# Reshaping a nanobody against a YokE-like PH domain

The target is a YokE-like PH domain-containing protein from Bacillota, possibly one domain of a longer chain.

Target sequence: MLNLEKVKEELNKRNFSYKNNIVPGHSTYKVKWILPAGPVIVIASERATSYLFGFDEKGIHVFPVEGNWNILDCCLIEWKNITKFEMKKGILLENTMNITTNEMKVSLKINKMVAGNPWVKENIKELEELNYYKK

Starting nanobody sequence: QVQLQESGGGLVQAGGSLRLSCAASGSTISNYAMGWYRQAPGKEREFVAGIDNDGDTEYADSVKGRFTISRDNDTVYLQMNSLKPEDTAVYYCAADTNSNRRSLKPITYWGQGTQVTVSS

The two are predicted to dock like this:
């Protein structure tokens, strides 16, 4: 179960500014994260199938999580390197997020609701009003 | 395990109305989001309307203002007004949960479907 206060604490340790701009998500396949421009970091999805995604002016922050919502790693996909970003309506509790860069094309599910965590729905609404900070 | 049973489909003239019902049984579903999808021949299944456990609703753009979803405990309803021939499809009830603490991947339960046919 997600706990917002635990999420905020872990994000603060990583110098990410929480401003209702985090959503949970998950993958249905092995995701290979390849950072465009500069060092290439590959995060094998077999270790993490759940994520927290942060959005801000810099881009999309990817936080793989496991177990009791322990953040395993982080990477930033900068807007300047994203050639296509799309958020599509999916099943009741999910949207599909598609991210294309020159190095990768990934498709992920975004949880619109998590039981006992009303902040998720609130964050989705706020991010939709801001077009997920997409440039 | 959740079982879903749709009812209320049928043949109706364009401009008419139908009310679909979906009764859920099995496990307690108080934490489930519920809704309706539809599938016309030769097309993929598409979202129509949904309602979560807080009563918040969501509609496909093609049905906004004409369809109303509502929920009474373990039963979800879809009131369909001002029906058009393009609303012709098999309508499926769905129930989703993501209370699994080890994974955010939701489990979706589907009904058998009910045919709605709108004649011109």
């Amino acid at each position: 179960m997600l706990n917002l206060e635990k999420v905020k604490e872990e994000l603060n340790k990583r110098n990410f500014s929480y401003k209702n701009n985090i959503v949970p998500g998950h993958s249905t396949y092995k995701v290979k994260w390849i950072l465009p421009a500069g060092p290439v970091i590959v995060i094998a999805s077999e270790r993490a199938t759940s994520y927290l995604f942060g959005f801000d002016e810099k881009g999309i922050h990817v936080f793989p999580v496991e177990g009791n919502w322990n953040i395993l790693d982080c990477c930033l996909i900068e807007w300047k390197n994203i050639t296509k970003f799309e958020m599509k309506k999916g099943i009741l509790l999910e949207n599909t997020m598609n991210i294309t860069t020159n190095e990768m094309k990934v498709s992920l599910k975004i949880n619109k609701m998590v039981a006992g965590n009303p902040w998720v729905k609130e964050n989705i609404k706020e991010l939709e009003e801001l077009n997920y900070y997409k440039k | 395990q959740v079982q879903l049973q749709e009812s209320g489909g049928g043949l109706v003239q364009a401009g008419g109305s139908l009310r679909l019902s979906c009764a859920a049984s099995g496990s307690t579903i108080s934490n489930y989001a519920m809704g309706w999808y539809r599938q016309a021949p030769g097309k993929e299944r598409e979202f129509v309307a949904g309602i979560d456990n807080d009563g918040d609703t969501e509609y496909a753009d093609s049905v906004k203002g004409r369809f109303t979803i509502s929920r009474d405990n373990d039963t979800v309803y879809l009131q369909m007004n001002s029906l058009k021939p393009e609303d012709t499809a098999v309508y499926y009830c769905a129930a989703d949960t993501n209370s699994n603490r080890r994974s955010l991947k939701p489990i979706t339960y589907w009904g058998q479907g009910t045919q709605v046919t709108v004649s011109s």

The site spans the target's strands and loops around Pro24, Ser50 and Lys89 to Glu94, and continues from Asn111 into a helix bearing Lys121. Numbering is sequential along each chain, without an antibody scheme. Each design modifies the working design, the best nanobody so far, and is compared with it. All structures and outcomes here come from computation, and none is a laboratory measurement.

## Design 1: Gly35Leu and Asp52Arg

What do leucine in place of Gly35 and arginine in place of Asp52 do?

Prediction: Binding weakens, and no reliable pose emerges. Gly35 in CDR1 grazes target Leu92, while Asp52 in CDR2 rests on target Met113 and forms a salt bridge with Lys121. Leucine may crowd the interface and arginine may repel the lysine, but their effects cannot be separated.

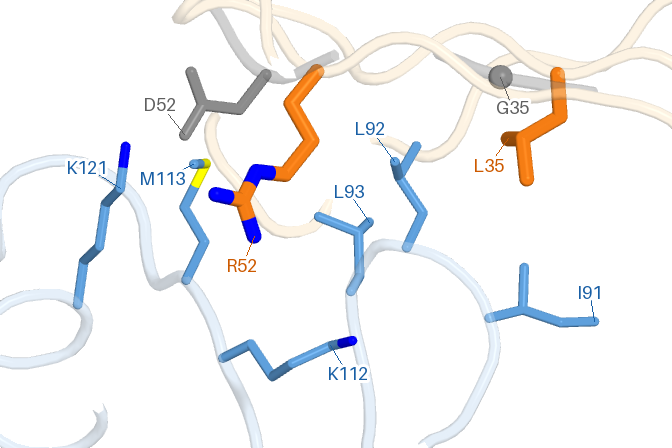
Gly35Leu and Asp52Arg near target Leu92, Met113 and Lys121, with old side chains gray, new ones orange and target residues blue. Dashes in these pictures mark polar contacts in a single prediction; only those that persist from model to model count as bonds in the text.

## Design 2: Ala94Trp and Leu104Asn

How does CDR3 take tryptophan in place of Ala94 and asparagine in place of Leu104?

Prediction: Affinity is lower, with the pose uncertain. Ala94 lies at the edge of target Leu92, and Leu104 nestles among target Pro24, His26, Trp69 and Val114. Added bulk or lost hydrophobic packing could be responsible.

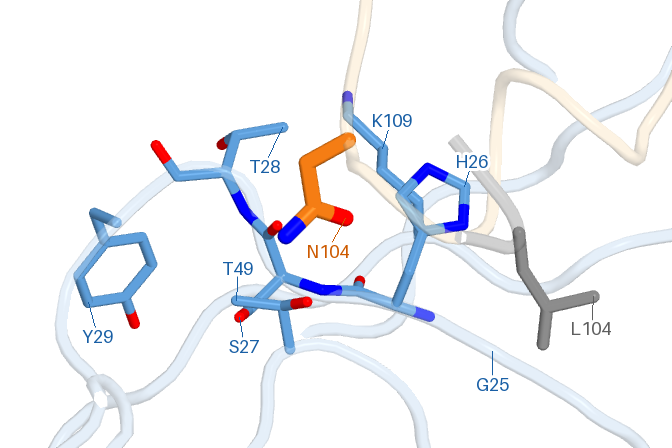
Leu104Asn, laid onto the earlier design's pose, near target Gly25, His26 and Thr49.

## Design 3: Gly50Leu and Asp56Ser

What follows from leucine in place of Gly50 and serine in place of Asp56, both in CDR2?

Prediction: Binding is essentially unchanged. Leucine presses against target Leu92, which glycine only skims, but the nanobody's Ala33, Tyr37 and Phe47 lose their contacts with that residue. Serine trades the salt bridge to target Lys121 for a hydrogen bond. Gains and losses may cancel.

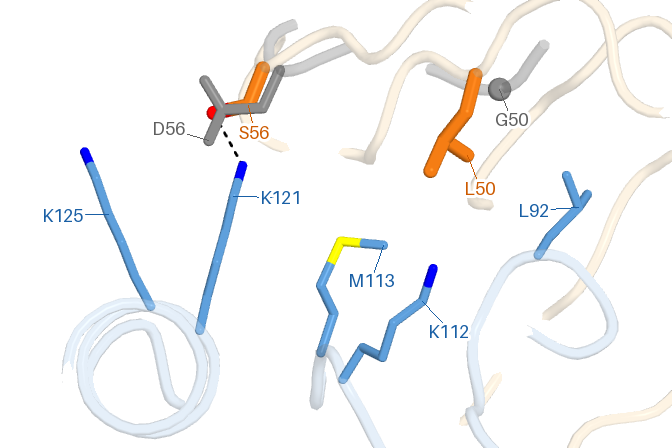
Gly50Leu and Asp56Ser with target Leu92, Lys121 and Lys125.

## Design 4: Ser103His

Does histidine in place of Ser103 matter?

Prediction: Affinity stays about level. This CDR3 serine only brushes target Ser50, and histidine finds no lasting partner, suggesting that the position contributes little.

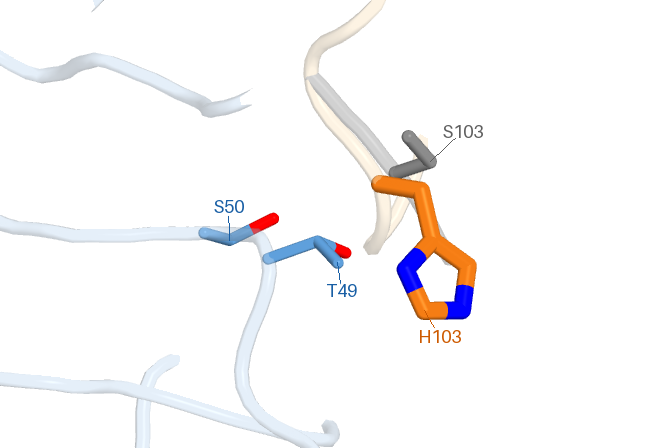
Ser103His beside target Thr49 and Ser50.

## Design 5: Gly35Asp

What about aspartate in place of Gly35?

Prediction: The substitution diminishes binding and leaves no dependable pose. Both replacements tried for this glycine accompany losses, so space beside target Leu92 may be tight. Burying a charge there could add to the cost.

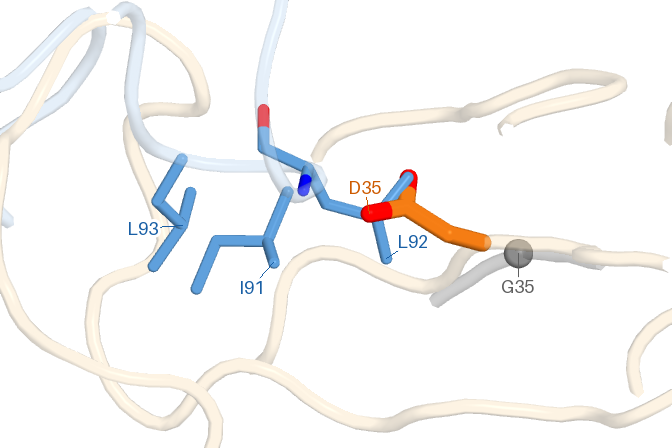
Gly35Asp, laid onto the earlier design's pose, near target Ile91, Leu92 and Leu93.

## Design 6: Lys105Arg

How does arginine in place of Lys105 fare?

Prediction: There is no real shift in binding. Arginine keeps this CDR3 position's contact with target His26, reaches Thr28 and hydrogen-bonds to the Ser27 backbone. The nanobody's Tyr37 loses its hydrogen bond to the target Leu92 backbone, perhaps offsetting those additions.

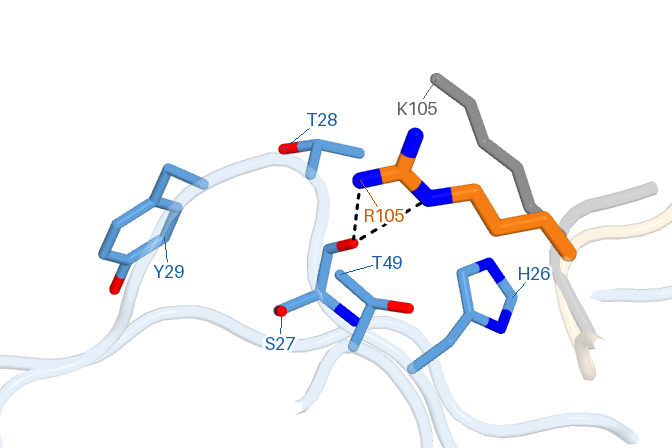
Lys105Arg alongside target His26, Ser27 and Thr28.

## Design 7: Asp96Glu

What happens with glutamate in place of Asp96 in CDR3?

Prediction: Affinity is higher. Aspartate touches target Leu92 and Leu93 and hydrogen-bonds to the Leu92 backbone, whereas the longer glutamate keeps only the Leu93 contact. The nanobody also loses Tyr37's hydrogen bond and Glu58's salt bridge to target Lys89, so the contacts do not explain the gain. Glu96 enters the working design.

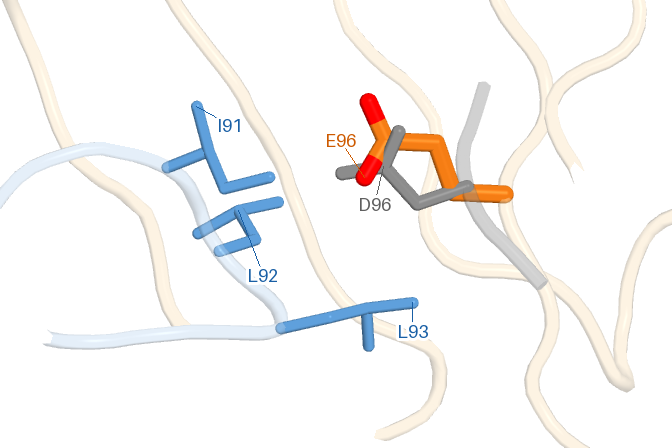
Asp96Glu next to target Ile91, Leu92 and Leu93.

## Design 8: Ala33Ile and Asp56Thr

What comes of isoleucine in place of Ala33 and threonine in place of Asp56?

Prediction: The pair weakens binding. In CDR1, isoleucine retains alanine's contacts with target Leu92 and Leu93 and adds Met113. Threonine gives up the salt bridge and scarcely reaches target Lys121. That may matter, although the design with serine there holds level, so crowding by isoleucine is also plausible.

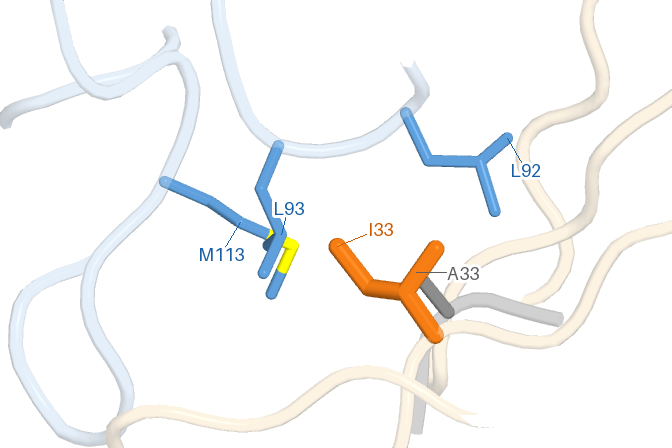
Ala33Ile with target Leu92, Leu93 and Met113.

## Design 9: Asp54Tyr and Leu104Glu

Where do tyrosine in place of Asp54 and glutamate in place of Leu104 lead?

Prediction: The loss is large, and no trustworthy pose remains. Tyrosine cannot reproduce the CDR2 aspartate's salt bridge to target Lys121. Glutamate brings a charge to where leucine meets target Pro24, Trp69 and Val114. Either mismatch could be costly.

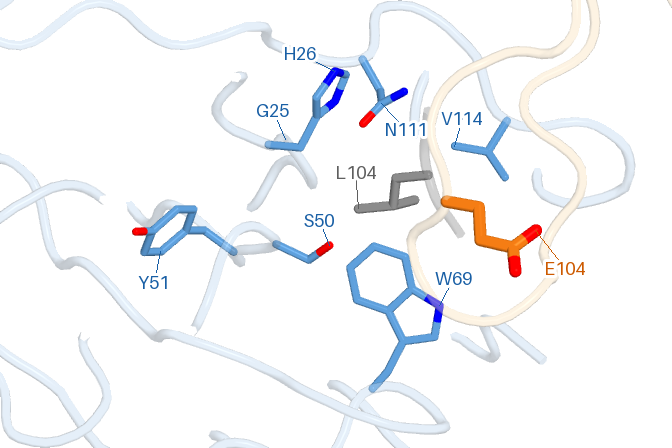
Leu104Glu among target Trp69, Asn111 and Val114.

## Design 10: Ile51Thr

Does threonine in place of Ile51 change anything?

Prediction: Binding is much the same. Either side chain at this CDR2 position makes only glancing contact with target Leu92. A new salt bridge from the nanobody's Asp56 to target Lys125 brings no evident benefit.

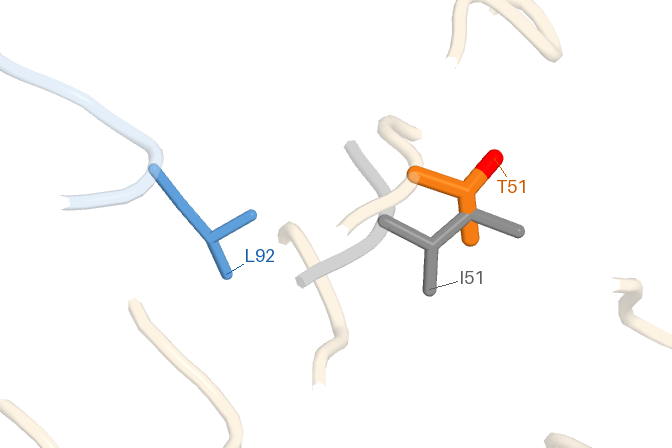
Ile51Thr near target Leu92.

## Design 11: Gly50Trp and Glu58Met

How does CDR2 respond to tryptophan in place of Gly50 and methionine in place of Glu58?

Prediction: Affinity falls, and the pose becomes unreliable. Methionine removes the charge that pairs with target Lys112. Tryptophan may be too large beside target Leu92, even though leucine is accommodated. Neither effect is isolated.

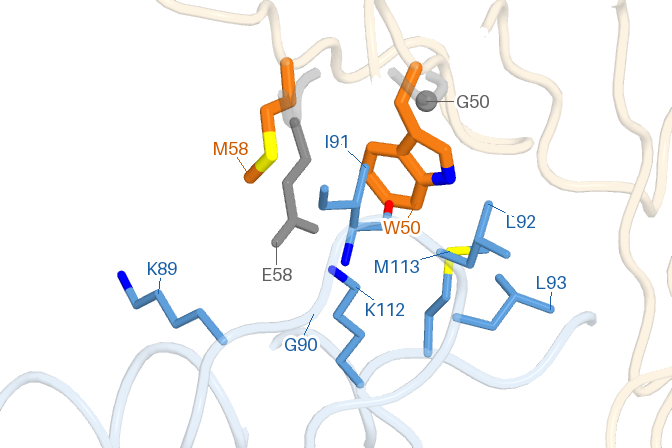
Gly50Trp and Glu58Met near target Lys89, Leu92 and Lys112.

## Design 12: Gly50Asp and Leu104Phe

What is the effect of aspartate in place of Gly50 and phenylalanine in place of Leu104?

Prediction: Together they boost binding. Asp50 forms a salt bridge with target Lys89, which the nanobody's Glu58 and Phe47 now also engage. Phe104 keeps leucine's contacts with target Pro24 and Trp69 and its backbone hydrogen bond to Asn111, while reaching Leu2 and Leu52.

Elsewhere, the nanobody's Tyr37 regains its hydrogen bond, while Ala33 and Pro106 slip off target Leu92 and Leu93, respectively. Charge pairing, broader packing or both may explain the gain, and both substitutions join the working design.

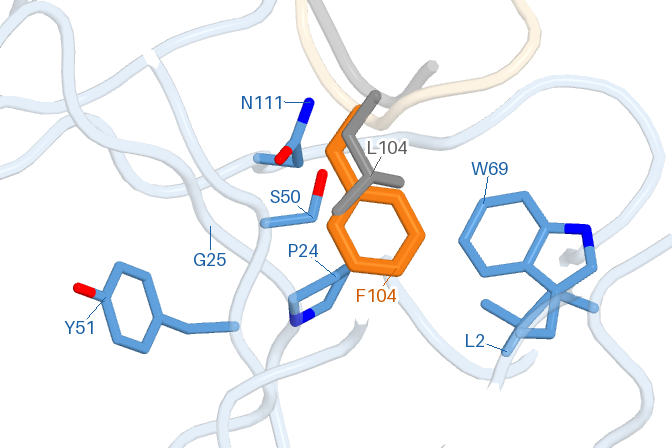
Leu104Phe among target Leu2, Pro24, Trp69 and Asn111.

## Design 13: Phe104Asn

What does asparagine in place of Phe104 do?

Prediction: Affinity holds roughly steady. Asparagine gives up much of the ring's packing but stays against target Trp69 and hydrogen-bonds to Ser50, Asn111 and the Gly25 backbone. Polar bonds apparently compensate, so this pocket need not hold a hydrophobic residue. That casts suspicion on Trp94 in design 2, though the backgrounds differ. Phe104 stays.

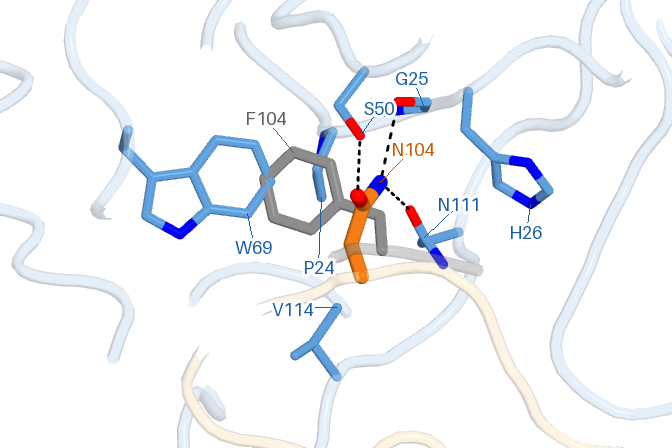
Phe104Asn with target Gly25, Ser50, Trp69 and Asn111.

## Design 14: Ala94Tyr

How does tyrosine in place of Ala94 perform?

Prediction: Binding weakens sharply, with no credible pose. Alanine hardly contacts target Leu92, yet both designs with an aromatic residue here lose ground. A ring may disrupt the interface or the base of the nanobody's CDR3.

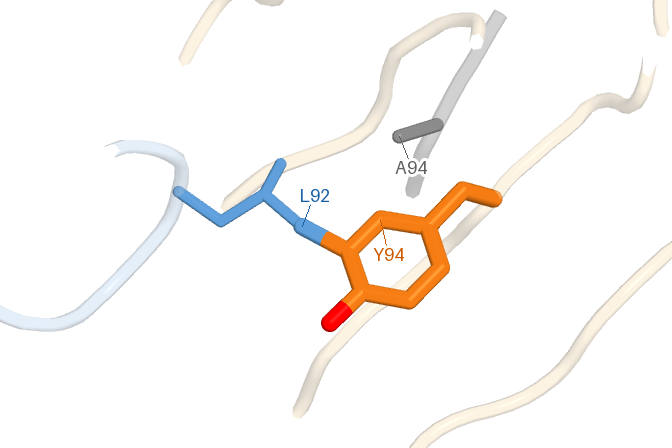
Ala94Tyr near target Leu92.

## Design 15: Asn53Trp

What results from tryptophan in place of Asn53 in CDR2?

Prediction: The gain is large. Asparagine rests only on target Met113, while tryptophan spreads across Leu93, Met113, Val114 and Ala115. The nanobody's Ala33 also returns to target Leu92. Covering this hydrophobic patch with a broad ring probably explains the improvement, and Trp53 is kept.

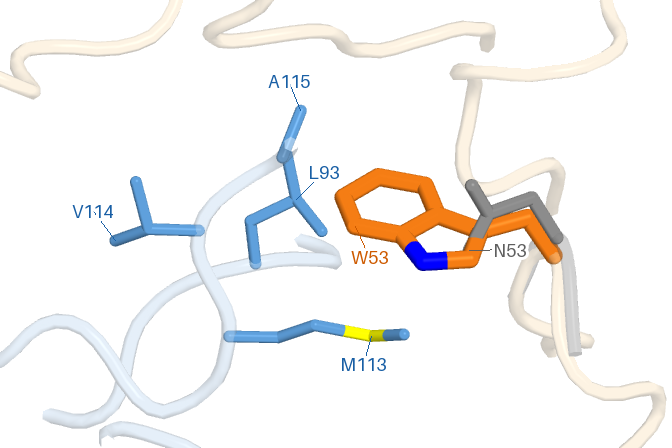
Asn53Trp against target Leu93, Met113, Val114 and Ala115.

## What this target wants

Design 15 is the best overall, carrying Asp50, Trp53, Glu96 and Phe104. Its modelled interface is confident, and its predicted affinity is far higher than the starting nanobody's.

Final nanobody sequence: QVQLQESGGGLVQAGGSLRLSCAASGSTISNYAMGWYRQAPGKEREFVADIDWDGDTEYADSVKGRFTISRDNDTVYLQMNSLKPEDTAVYYCAAETNSNRRSFKPITYWGQGTQVTVSS

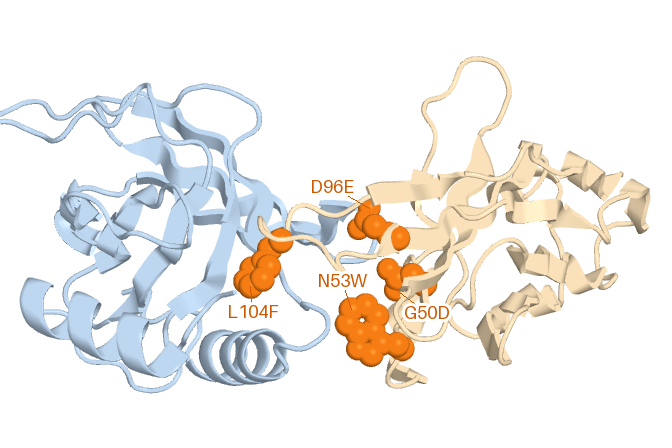
The final complex, with the target pale blue, the nanobody pale orange and side chains that differ from the start as orange spheres.

The predictions favor an acidic CDR2 facing the target's lysines: Asp50 and Glu58 at Lys89, Glu58 also at Lys112, and Asp52, Asp54 and Asp56 at Lys121. They favor a broad aromatic at nanobody position 53 over the patch around target Met113, and glutamate over aspartate at position 96, beside target Leu92 and Leu93. Position 104 accepts phenylalanine or hydrogen-bonding asparagine near target Trp69, both keeping the backbone bond to Asn111.

The predictions argue against aromatic bulk at nanobody position 94 and against replacing Gly35, especially with aspartate. Tryptophan at 50, glutamate at 104 and removal of the CDR2 acids also look risky, though that evidence comes only from paired substitutions.